The target is a bacterial (Bacillota) EcoEI R protein C-terminal domain-containing protein: MDKIAANQAFSEFLSSERLNTNQIKFVQLIIDYVVKNGYLEKKVLQQDPFRSLGSVSELFHNNIDDAKGIIAVINTINQNSELPGD

The starting design was a 92-residue minibinder: SIERALERAVRRLEADRDLTPEAKRRIFREALRIVDRLARAERRINREIARVRRRGGDDADARIRRLEARHDFLLDLAIELIIYVVNVLRSD

Structure prediction before any mutation:
């Protein structure tokens, strides 16, 4: 299975597990940051705009399974490559 | 302990710096496995907190605080894993 088909299958599989609004915003902020800066560091998550989501650990409290969905969404977006804006 | 074993798994994953496409696929699959282990550990912690609350006793609050600290540690590992995967999978 080629890379595009595998990523689409992961995305379709994991999109049935709905991320909540704050988790979707978290993914959007990560992508925007990485597109602009090329990498992510943990200290960045303690600054605005990430800080306005509250503690990042609170996003996943009792929801660590949702990290699988977030990782899969990030993998699909990075490999399918139509990230909005610079 | 299970928490230390999970921490070591995350550190080993972070130490692998060969970023070939094959290594990236391996890293992605291993990250999903680590999340599964973290989520199972989270569920075990939550069951133990519930058991301690039902039983009560003089030391219940202290035990719950220790279990909540373990839970916070798992959440930190999940966050570090997300950050690592983002950096590995970023486009050029």

The site was a largely nonpolar, helical surface including target V34, L45, F60, I64, I71 and I74, flanked by loops at G38–L40 and N62–N63 and by lysines K42 and K68. The binder met it with its second and third helices. Every structure and outcome here was computed, and none was measured in a lab.

## Mutant 1: E42S

E42S gave a large predicted loss, leaving no reliable pose. Binder E42 had hydrogen-bonded to the backbone of target N62, N63 and I64. Serine is probably too short to reach it.

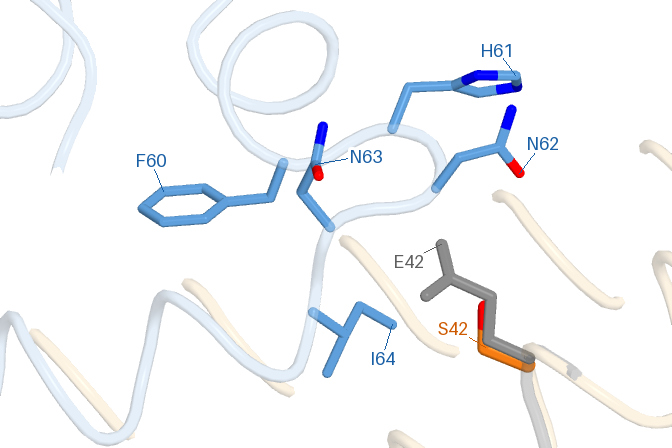
E42S laid onto the earlier pose near target N62–I64, with the old side chain gray, the new one orange and target residues blue. Dashes in these pictures mark polar contacts in a single prediction; the text follows the consensus of the predictions, so the two can differ.

## Mutant 2: L89R

L89R was predicted to impair binding severely. Binder L89 had rested against target N75, and with arginine the complex could not be modelled confidently. A long, charged side chain may suit this spot poorly.

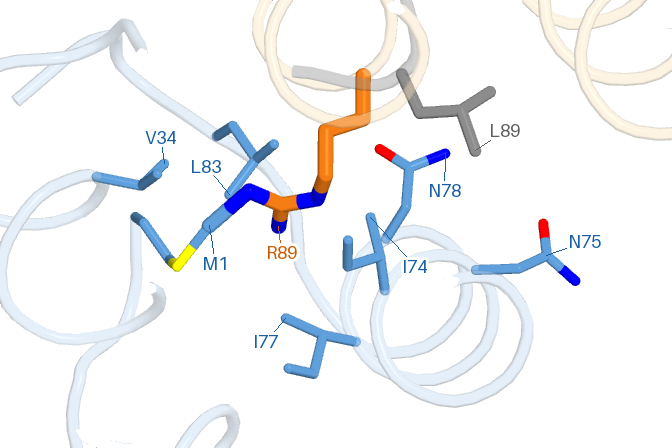
L89R near target I74, N75 and N78.

## Mutant 3: D36F and D76Y

Together, D36F and D76Y brought a large predicted loss and an uncertain pose. Binder D36 had formed a salt bridge with target K68, despite lying near the like-charged D65, while binder D76 only grazed target K42. Losing the bridge or adding aromatic bulk could be responsible.

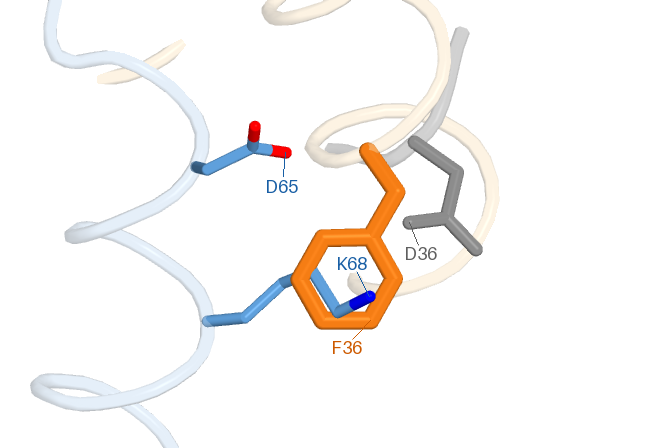
D36F laid onto the earlier pose beside target D65 and K68.

## Mutant 4: N87D

With N87D came a large predicted loss, and no dependable pose. Binder N87 had lain against target Y39 and L40, hydrogen-bonding to the L40 backbone. Aspartate is similar in shape but lacks the amide's hydrogen-bond donor, which that backbone may need.

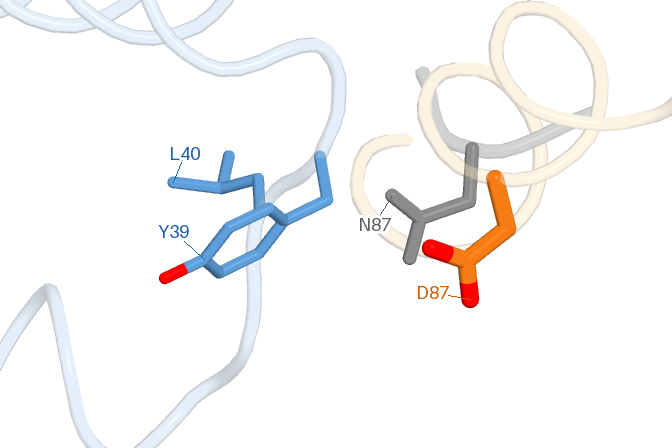
N87D beside target Y39 and L40.

## Mutant 5: E42Q and H71A

The pair E42Q and H71A was predicted to impair binding greatly, and its placement was uncertain. Glutamine kept binder E42's length but removed the charge facing the target's N62–I64 backbone. Alanine removed the binder ring that had touched target H61. Neither mutation could be blamed alone.

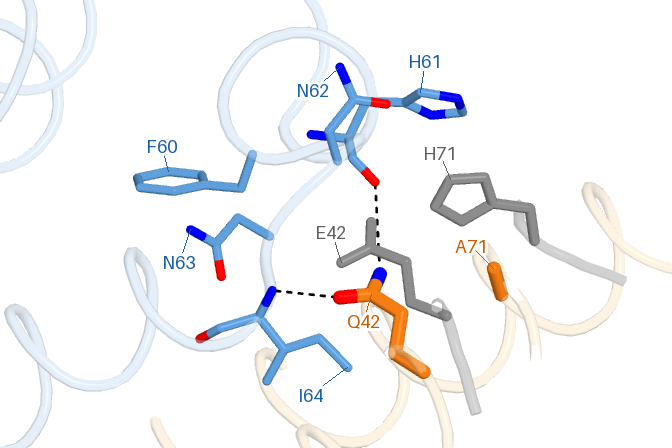
E42Q and H71A near target H61–I64.

## Mutant 6: R90F

R90F was predicted to improve binding. Binder R90 had touched target V34 and G38 and hydrogen-bonded to the G38 backbone. Phenylalanine instead nestled among target I31, V34, V35, I74, I77 and N78. Covering this mostly nonpolar patch apparently outweighed the lost hydrogen bond, and the mutant became the running best.

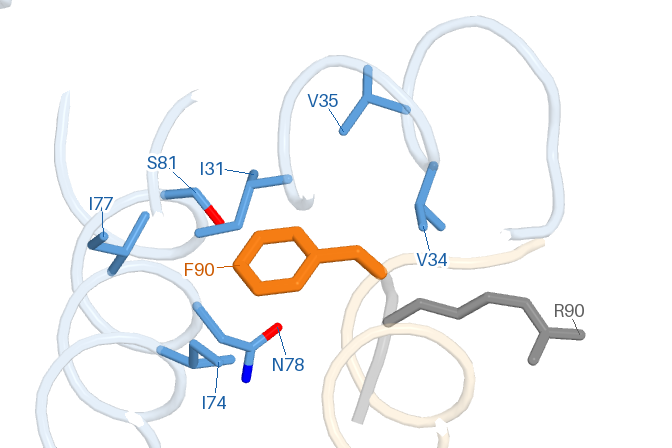
R90F among target I31, V34, V35, I74, I77 and N78.

## Mutant 7: D76I and V86F

Combining D76I with V86F produced a large predicted loss, without a trustworthy pose. In the running best, binder D76 formed a salt bridge with target K42, and binder V86 sat against target I30, I31, V34 and I74. The broken bridge, crowding by the new ring, or both may have mattered.

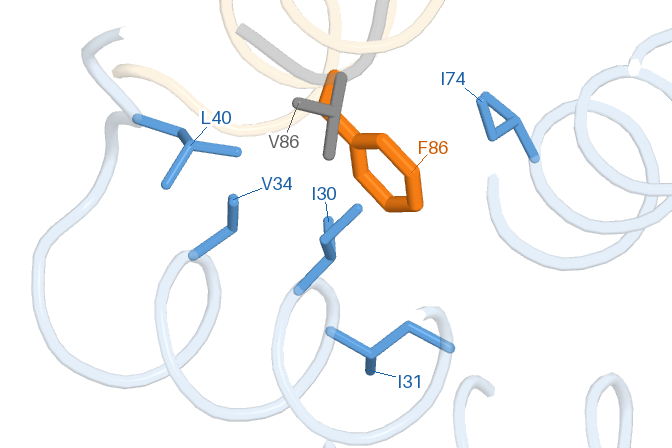
V86F near target I30, I31, V34 and I74.

## Mutant 8: L89V

L89V led to a predicted loss. Binder L89 now spanned target I74, N75 and N78, whereas valine reached only N78. Taken with L89R, this suggested a need for a nonpolar side chain of leucine's length.

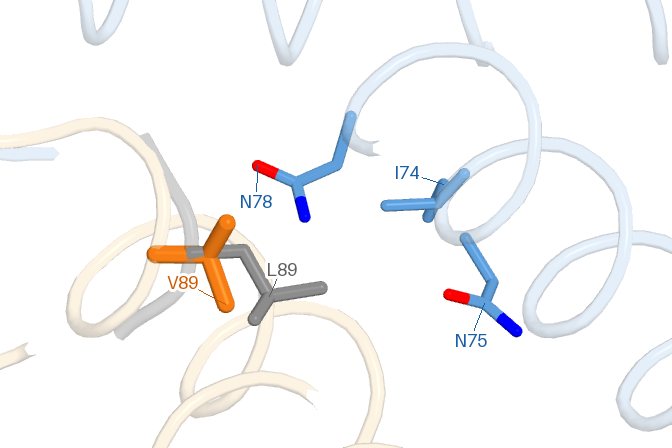
L89V beside target I74, N75 and N78.

## Mutant 9: I79L

A predicted gain followed I79L. Binder I79 had contacted target V56 and F60, and leucine kept both while adding L45. Branching farther from the backbone probably fitted this nonpolar pocket better, although some contacts elsewhere slipped. I79L joined R90F in the running best.

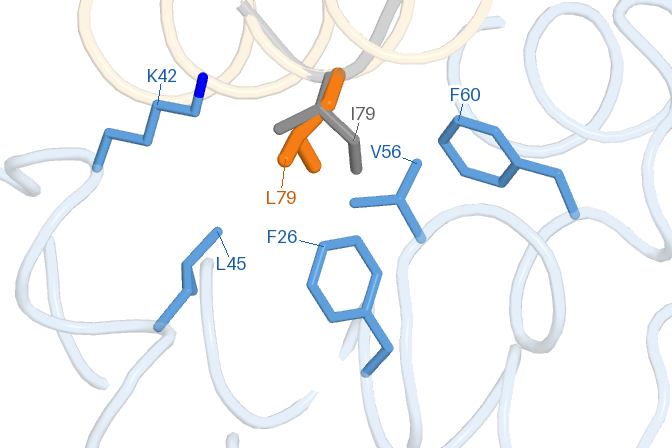
I79L among target L45, V56 and F60.

## Mutant 10: N87D

Tried on the updated running best, N87D again gave a large predicted loss and no reliable pose. Binder N87 had still been hydrogen-bonding to the target's L40 backbone, so the repeat supported the need for its amide.

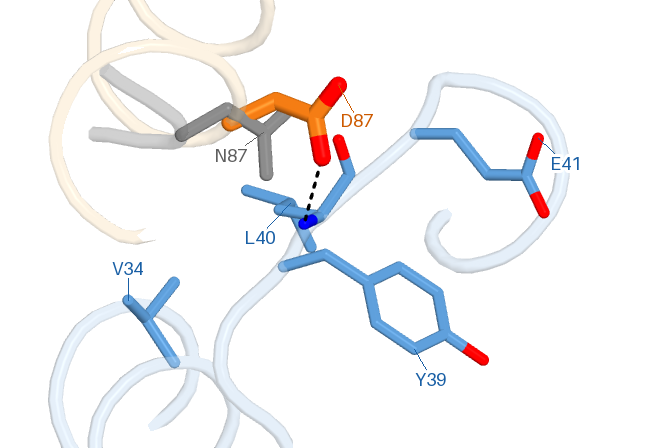
N87D near target Y39, L40 and E41.

## Mutant 11: V86F

On its own, V86F was predicted to impair binding sharply. Binder V86 had touched target I30, I31 and V34. The ring kept I30 and reached I74 but lost I31 and V34, while binder F90 lost its own contact with I74. There was probably too little room for both rings.

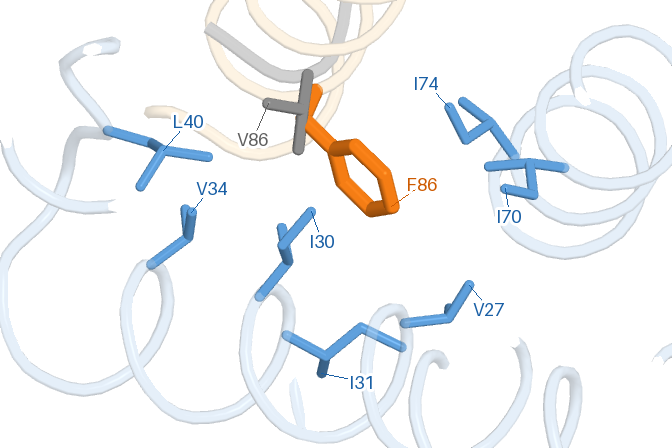
V86F among target I30, I31, V34 and I74.

## Mutant 12: H71N

The result of H71N was a predicted loss. In the running best, binder H71 leaned on target N62 and hydrogen-bonded to it. Asparagine can also form hydrogen bonds, yet it made no lasting contact, perhaps because it is shorter.

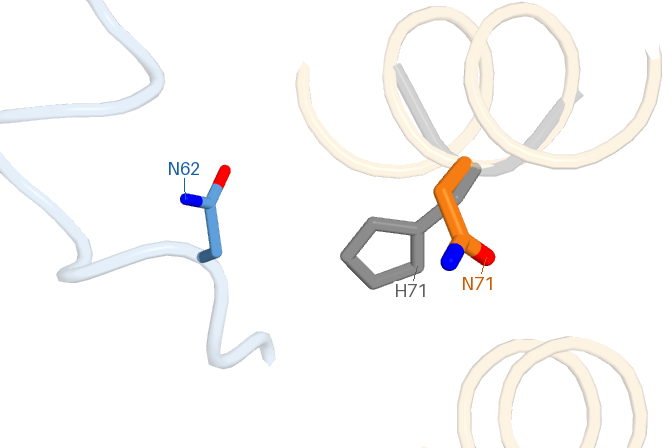
H71N beside target N62.

## Mutant 13: I83E

I83E caused a large predicted loss, and the pose became uncertain. Binder I83 had fitted against target L40, K42 and L45. Although glutamate might pair with the lysine, placing a charge between two leucines was probably too costly.

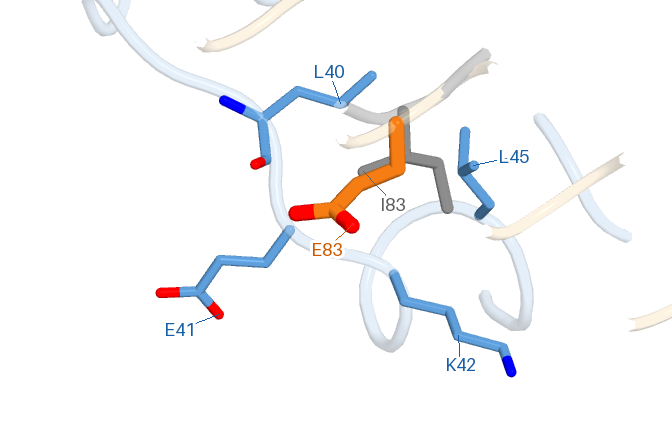
I83E near target L40, K42 and L45.

## Mutant 14: L75G

L75G was predicted to impair binding heavily. Binder L75 had contacted target S57, F60, N62 and I64, and glycine held none of them. The binder shifted, and its H71 lost the hydrogen bond to target N62. Glycine probably left a gap and may also have loosened the helix.

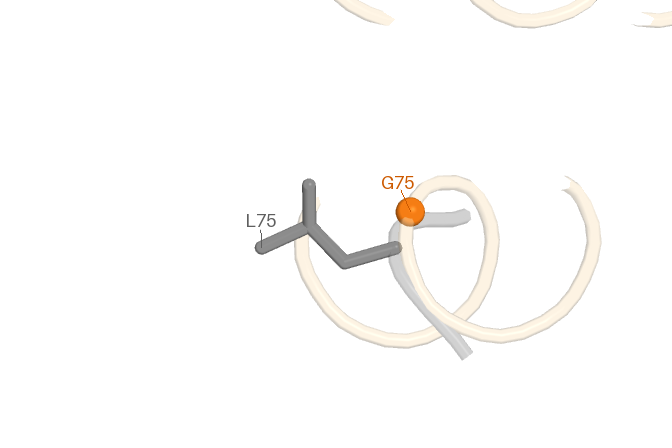
L75G, with the old binder laid onto the new pose and no target residue close enough to be drawn.

## Mutant 15: I83W and V86F

For I83W with V86F, the predicted loss was large, and no convincing pose emerged. Large rings replaced the compact binder side chains facing target L40, K42 and L45, and I30, I31 and V34, respectively. V86F had already fared badly alone, so the tryptophan's effect remained unknown.

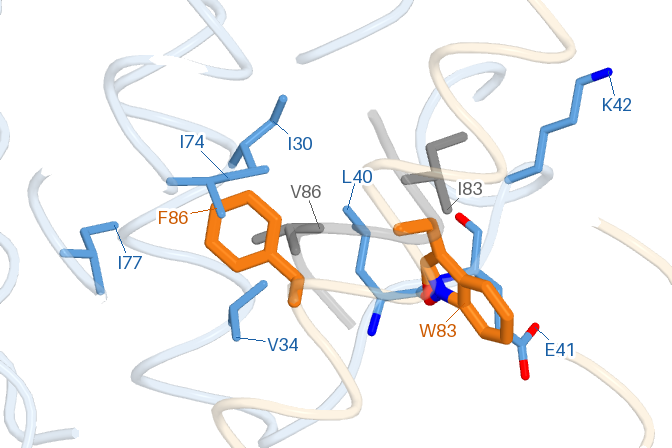
I83W and V86F near target I30, V34, L40 and K42.

## Mutant 16: E22A and F28V

E22A and F28V together yielded a predicted gain. Binder position 22 had no steady contact before or after. Binder F28 had touched target I71, A72 and N75, and valine kept only N75. Binder L32 and V85 gained contact with target I71, while binder L81 lost it and L75 lost target I64. These contacts did not clearly explain the gain, and neither mutation was tested alone. Both entered the running best.

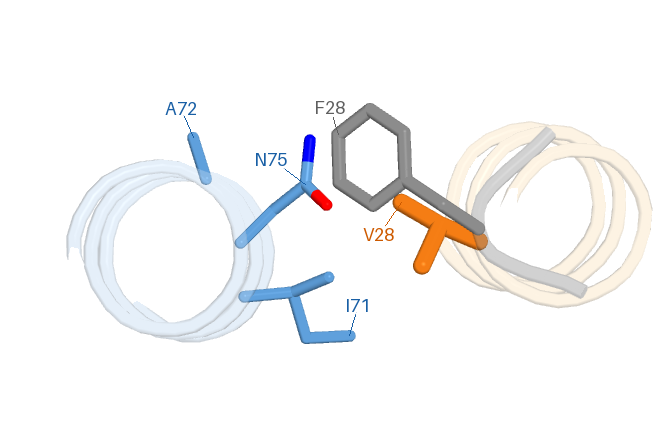
F28V beside target I71, A72 and N75.

## The final design

The best design overall carried E22A, F28V, I79L and R90F: SIERALERAVRRLEADRDLTPAAKRRIVREALRIVDRLARAERRINREIARVRRRGGDDADARIRRLEARHDFLLDLALELIIYVVNVLFSD

Its interface was modelled confidently, with a large predicted gain over the start.

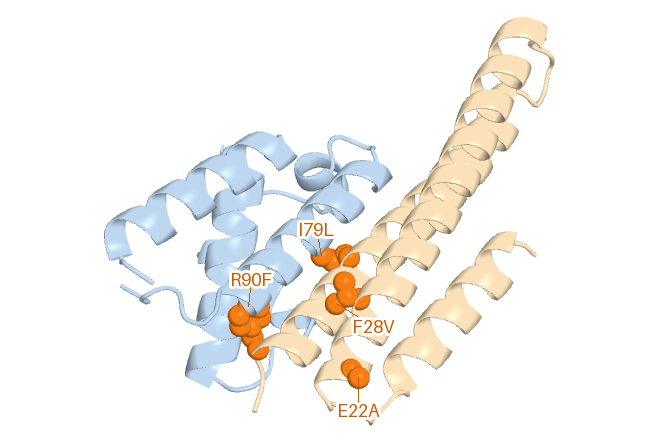
The final complex, with the target pale blue, the binder pale orange and the side chains that differ from the start as orange spheres.

## What this target wants

The predictions favored well-fitted nonpolar side chains along the binder's third helix. They favored phenylalanine at 90 for the patch around target V34 and I74, leucine at 79 for target L45, V56 and F60, and keeping binder L75, I83, V86 and L89. Binder L32, L38 and I82 also lined the interface but were never varied.

Among polar binder residues, the predictions favored E42 at the target's N63–I64 backbone, N87 at its L40 backbone, and H71 beside its N62. Salt bridges from binder D36 to target K68, and from binder D76 and E80 to target K42, were also present, though none was tested alone.

In the binder, the predictions argued against charge at 83, 87 or 89, an aromatic ring at 86, and shorter side chains at 42, 71, 75 or 89.